# Shaping a minibinder against a DUF7674 protein

The target was a DUF7674 domain-containing protein from Pseudomonadota, possibly represented here by a single domain.

Target sequence: MMGREELLGALVAASGGVQAAYEEILDAWGSEEPPVTTLLAALGYRIAEDFDSTDVDANRRLFSLIEQAMESGDNGLRTVVATGLIEALAVRAVQTEGLWKRMAPLLGPRSLYHAEAWLSE

Its site was largely helical, mixing aromatic residues such as Trp29 and Trp118 with acidic ones such as Glu32, Glu87 and Glu121. The binder was a helical miniprotein of 68 residues.

Starting sequence: SKKLLKKAKKFFNFKKKIYGDSSLKKAQRYFKVLEKQFAEIKKRVENGDDDDVADAVEKLINSPAYLV

Every structure and every effect on binding came from computer prediction, with nothing measured. Each mutant was made from the working design, the best so far, and compared with it.

## The binder's helices and C-terminal loop

The first mutant put glutamate in place of Ala56, in helix 3, and proline in place of Ala65, in the C-terminal loop. Predicted binding increased. The starting design had no reliable placement on the target, but Pro65 now rested against the target's Thr83, Glu87 and Trp118, while Glu56 made no lasting contact. Proline restricts the backbone and may have steadied the loop, although neither swap was tested alone. Both entered the working design.

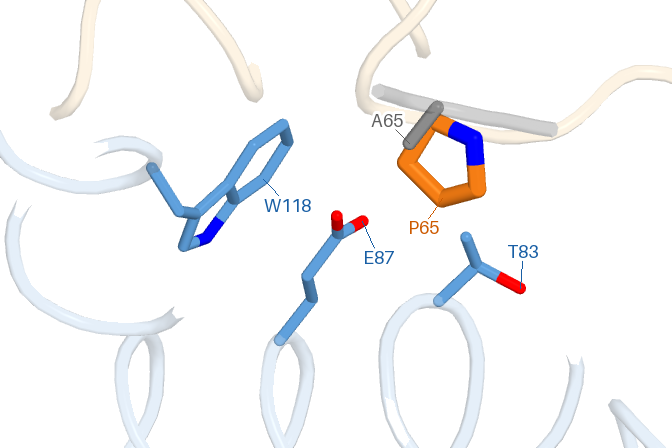
Proline (orange) in place of the binder's Ala65 (gray), with the target's Thr83, Glu87 and Trp118 in blue. Throughout, dashed lines are the polar contacts of just the one model drawn; a bond that most other predictions lack is treated as absent in the text.

With histidine in place of Phe11, in helix 1, and asparagine in place of Ala27, in helix 2, the modelled complex appeared far less stable. Phe11 had lain against the target's Trp29, and Ala27 against its Trp118. The mutant could not be placed with confidence. Polar side chains probably suited these aromatic surfaces poorly, but either swap could have been responsible. Both were dropped.

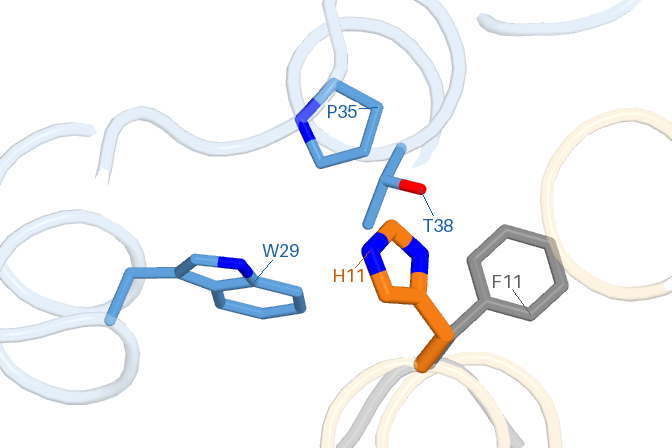
Histidine in place of the binder's Phe11, with the target's Trp29, Pro35 and Thr38.

The mutant with isoleucine in place of Pro64, in the loop, was predicted to perform on par with the working design. Isoleucine reached the target's Thr83, where proline had made no steady contact, but the binder's Pro65 lost touch with that same threonine. One contact seemed to have replaced another, and Pro64 stayed.

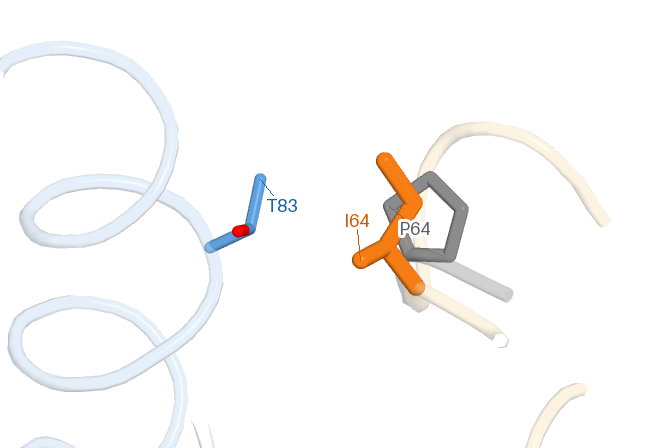
Isoleucine in place of the binder's Pro64, with the target's Thr83.

Leucine in place of Ala27 decreased predicted binding. Alanine had fitted against the target's Trp118, whereas leucine left the binder without a convincing position. Since leucine is also nonpolar, size was the likely problem, as it may have been for asparagine. Alanine was retained.

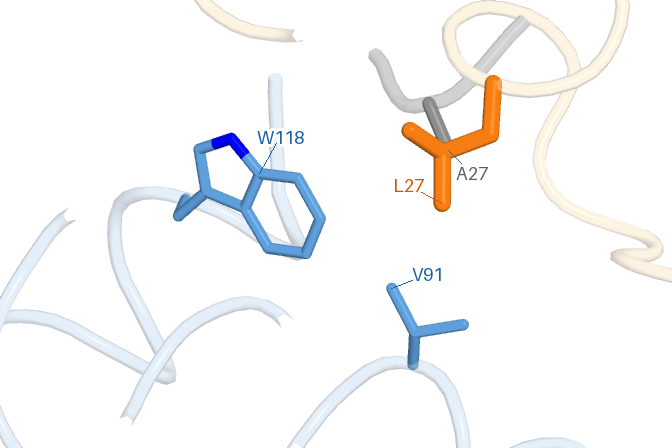
Leucine in place of the binder's Ala27, with the target's Val91 and Trp118.

Carrying isoleucine in place of Lys10, in helix 1, and histidine in place of Tyr66, in the loop, the modelled complex appeared about as stable as before. Ile10 still touched the target's Trp29 but lacked lysine's salt bridge to its Glu32. His66 met the target's Thr83, where tyrosine had met Trp118. The binder's Lys25 and Pro65 also lost contact with the target's Glu121 and Thr83, respectively. The contacts did not explain why these losses cost so little, and neither swap was kept.

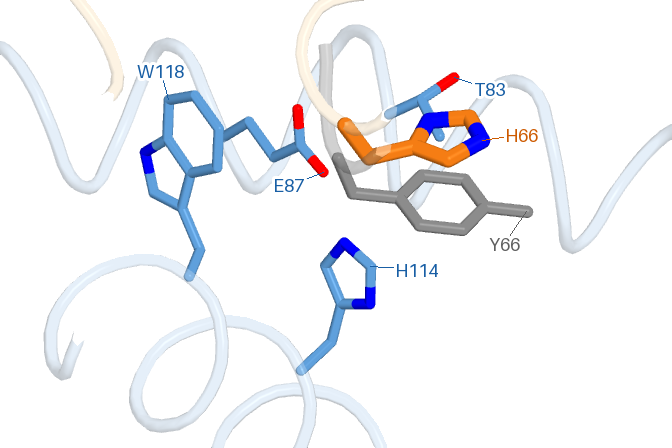
Histidine in place of the binder's Tyr66, with the target's Thr83, Glu87, His114 and Trp118.

A mutant with aspartate in place of Glu40, in helix 2, and leucine in place of Tyr66 was expected to perform much like the working design. Neither acid engaged the target steadily, and leucine only grazed the target's Trp118, against which tyrosine had packed. The tyrosine ring therefore seemed dispensable. The working design was unchanged.

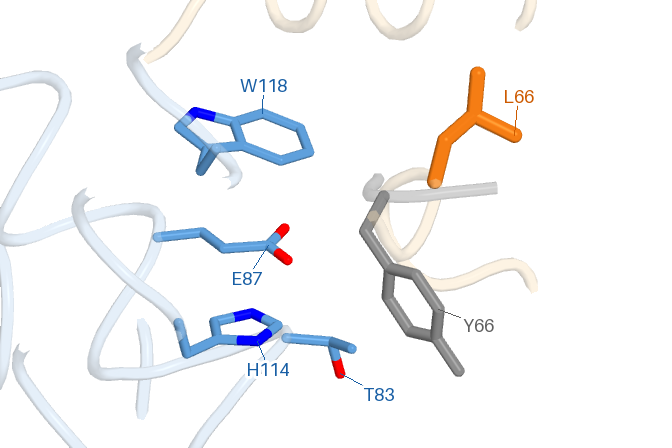
Leucine in place of the binder's Tyr66, with the target's Thr83, Glu87, His114 and Trp118.

## Around the target's Thr38 and Trp118

For threonine in place of Phe14, in helix 1, the computed change in binding was an increase. Phenylalanine had spanned the target's Ile25, Thr38, Ala41 and Ala42, while threonine touched only Thr38. However, the binder's Lys7 now reached the target's Glu32, and its Lys10 formed a hydrogen bond to the backbone of the target's Trp29. The smaller side chain may have let the helix settle more favorably. Thr14 was carried forward.

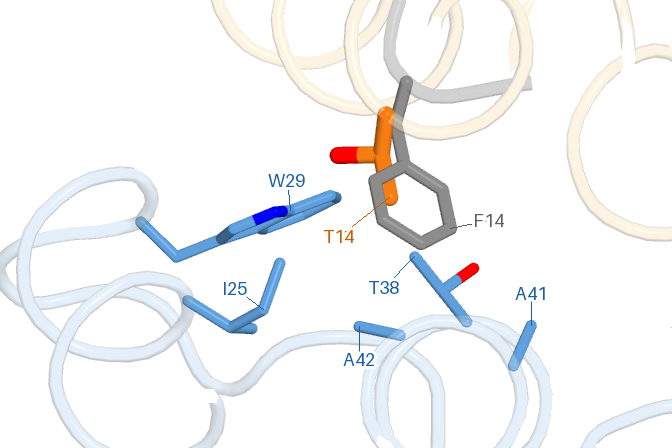
Threonine in place of the binder's Phe14, with the target's Ile25, Trp29, Thr38, Ala41 and Ala42.

With methionine in place of Lys17, in helix 1, and alanine in place of Leu24, in the following loop, the predicted complex looked much less stable. Position 17 merely brushed the target's Tyr45 in both versions. Leucine had covered the target's Trp118 and Leu119, but alanine held neither, and the binder's Lys7 lost the target's Glu32. Lost hydrophobic packing was the likeliest cause, though the swaps were not separated. Both were discarded.

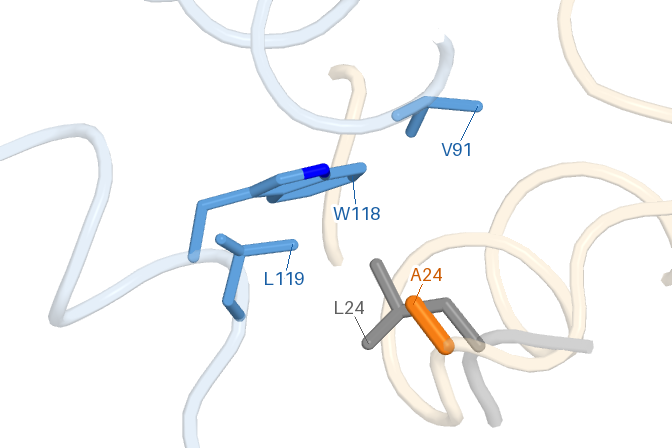
Alanine in place of the binder's Leu24, with the target's Val91, Trp118 and Leu119.

The mutant with tyrosine in place of Pro65 was predicted to perform worse. Proline had sat against the target's Trp118, whereas tyrosine lay on its Thr83. The binder's Leu24 also left Trp118, meeting the target's Val91 and Val94 instead. The large ring apparently shifted the binder's grip on the tryptophan, and the swap was dropped.

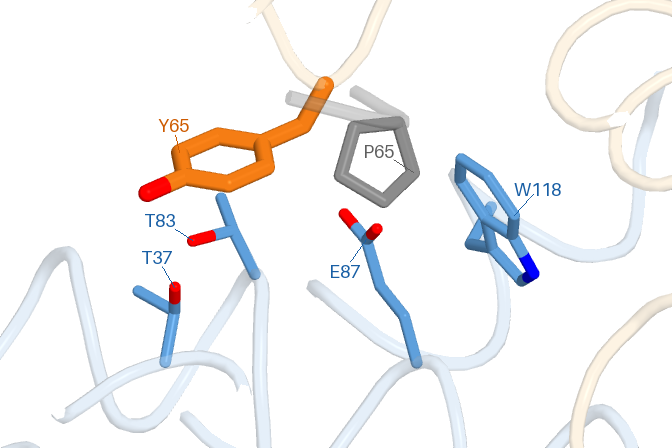
Tyrosine in place of the binder's Pro65, with the target's Thr37, Thr83, Glu87 and Trp118.

Histidine in place of Pro65 lowered predicted binding. It preserved proline's contact with the target's Trp118, packed against its Thr83 and Glu87, and hydrogen-bonded to Glu87 and the Thr83 backbone. These added contacts did not explain the result. Proline's rigidity, which both replacements lacked, may have mattered more. Pro65 remained.

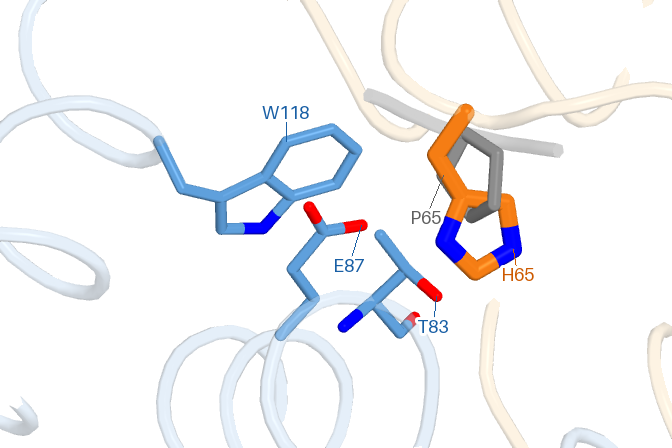
Histidine in place of the binder's Pro65, with the target's Thr83, Glu87 and Trp118.

## Around the target's Glu32 and Glu87

Carrying arginine in place of Lys7, in helix 1, the modelled complex appeared more stable. Arginine kept lysine's contacts with the target's Trp29 and Glu32 and added a hydrogen bond to the backbone of its Glu33. The guanidinium group offers the same charge with longer reach and more hydrogen-bond donors, which plausibly suited this acidic loop. Arg7 joined the working design.

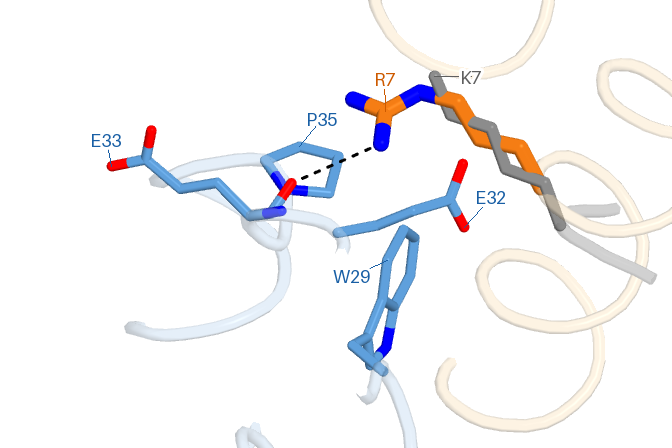
Arginine in place of the binder's Lys7, with the target's Trp29, Glu32, Glu33 and Pro35.

The mutant with arginine in place of Lys3, in helix 1, and serine in place of Tyr66 was predicted to perform better. Lys3 had lacked a steady partner, whereas Arg3 formed a salt bridge with the target's Glu32. Ser66 gave up the packing that tyrosine by then had with the target's His114 and Ala117. It kept the contact with the target's Trp118 and the backbone hydrogen bond to its Glu87, and added a side-chain hydrogen bond to that glutamate. Either new polar interaction could have helped, and both swaps were kept.

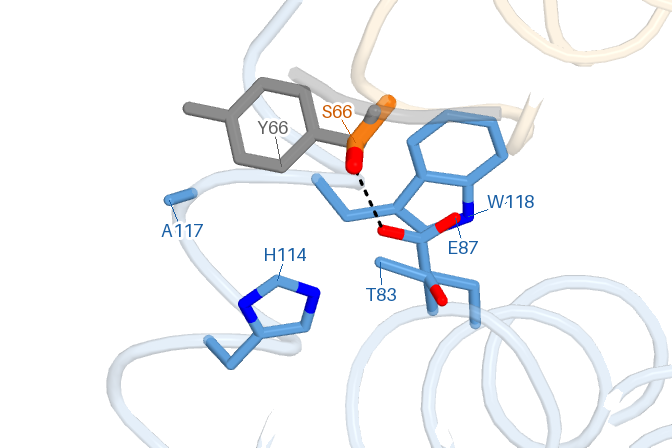
Serine in place of the binder's Tyr66, with the target's Thr83, Glu87, His114, Ala117 and Trp118.

Glycine in place of Lys10, together with threonine in place of Lys17, brought a large decrease in predicted binding. Lys10 had lain along the target's Trp29, bonded to that residue's backbone and paired with the target's Glu32. Glycine scarcely reached Trp29, while position 17 still only skimmed the target's Tyr45. The lost interactions and glycine's tendency to loosen helices were plausible causes, though Thr17 may have contributed. Both lysines stayed.

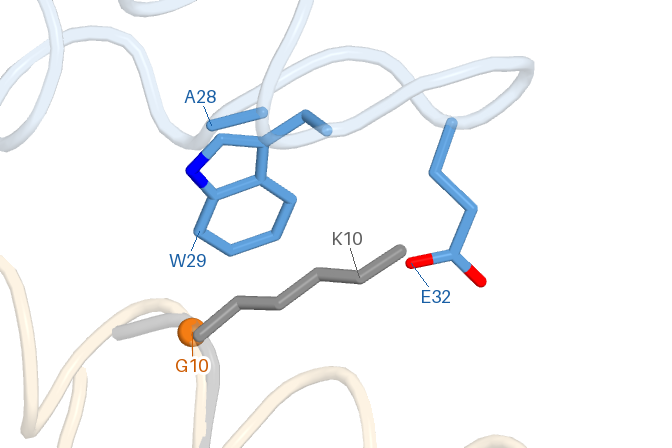
Glycine in place of the binder's Lys10, with the target's Ala28, Trp29 and Glu32.

## Around the target's Gln95 and Thr83

With asparagine in place of Ser22, in the loop after helix 1, the computed complex seemed less stable. Serine had lightly touched the target's Val91 and Gln95. Asparagine packed against Gln95, but the binder's Leu24 lost the target's Leu119, and its Ser66 lost the target's Trp118. The local gain apparently came at the expense of more useful packing, and serine was retained.

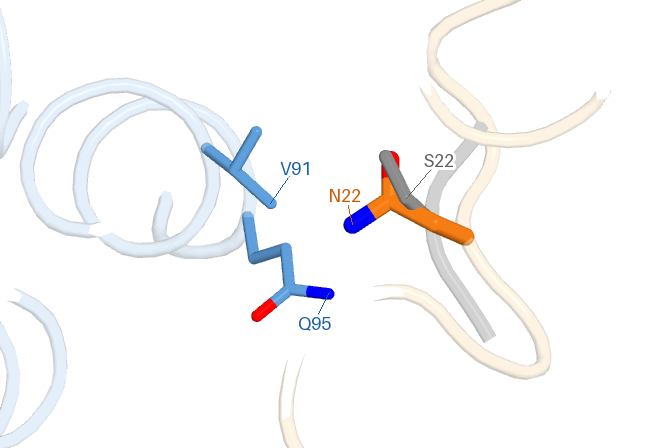
Asparagine in place of the binder's Ser22, with the target's Val91 and Gln95.

The mutant with alanine in place of Pro64 was expected to perform worse than the working design. By this stage proline rested on the target's Thr83, and alanine found no steady partner. The binder also lost Arg3's salt bridge to the target's Glu32, Arg7's contact with its Pro35 and Ser66's contact with its Trp118. Such scattered losses suggested that the loop helped position the whole binder. The swap was dropped.

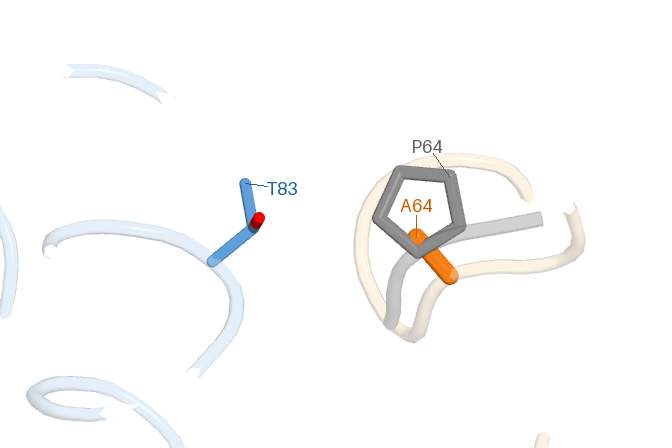
Alanine in place of the binder's Pro64, with the target's Thr83.

For isoleucine in place of Val33, in helix 2, combined with alanine in place of Pro64, predicted binding decreased. Position 33 made no lasting target contact with either side chain. Ala64 again missed the target's Thr83, the binder's Arg7 lost the target's Pro35, and its Ser66 lost the backbone hydrogen bond to the target's Glu87. Isoleucine evidently did not compensate for the alanine, and neither was kept.

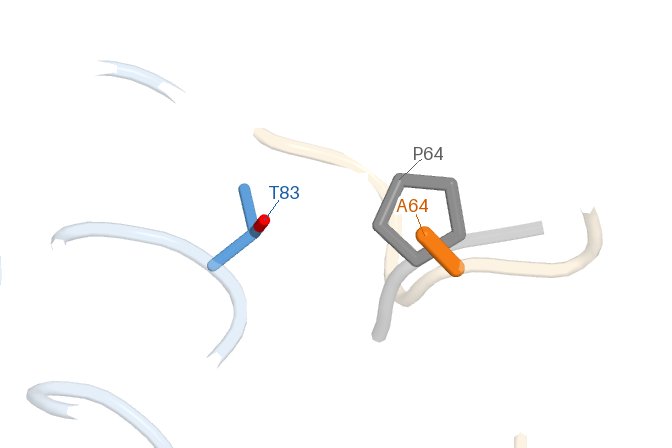
Alanine in place of the binder's Pro64 in the double mutant, with the target's Thr83.

## The whole interface

The best design carried Arg3, Arg7, Thr14, Glu56, Pro65 and Ser66. It was predicted to bind far better than the start, with a confidently modelled interface.

Final sequence: SKRLLKRAKKFFNTKKKIYGDSSLKKAQRYFKVLEKQFAEIKKRVENGDDDDVADEVEKLINSPPSLV

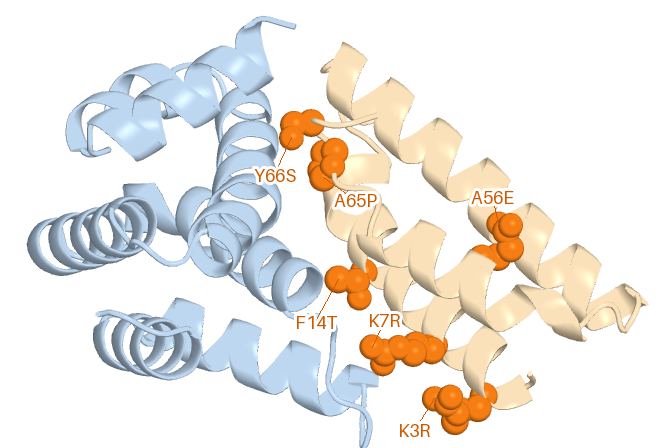
The final complex, with the target in pale blue, the binder in pale orange and side chains that differ from the start as orange spheres.

Along binder helix 1, the predictions favored long, positively charged side chains facing the target's Trp29 and adjoining acidic loop: arginine at 3 and 7, and lysine at 10, although isoleucine was tolerated there in a double mutant. The binder's Phe11 lay against the same tryptophan, and threonine was preferred to phenylalanine at 14.

Around the target's Trp118, the predictions favored a binder with hydrophobic leucine at 24, small alanine at 27 and rigid proline at 65. Position 64 accepted proline or isoleucine. Position 66 was more permissive, with serine supplying hydrogen bonds to the target's Glu87. The binder's Ile18, Tyr19 and Ile61 added packing, and its Lys25, Lys26 and Arg29 met the target's Glu121, but none of these was varied.

The predictions argued against enlarging binder residues 22 or 27, replacing Pro65 with an aromatic residue, or putting alanine at 64. On evidence from paired swaps only, they also disfavored trimming Lys10 or Leu24, replacing Lys17, and making position 11 polar. Overall, they favored keeping hold of both target tryptophans while adding polar bonds near the target's acidic residues.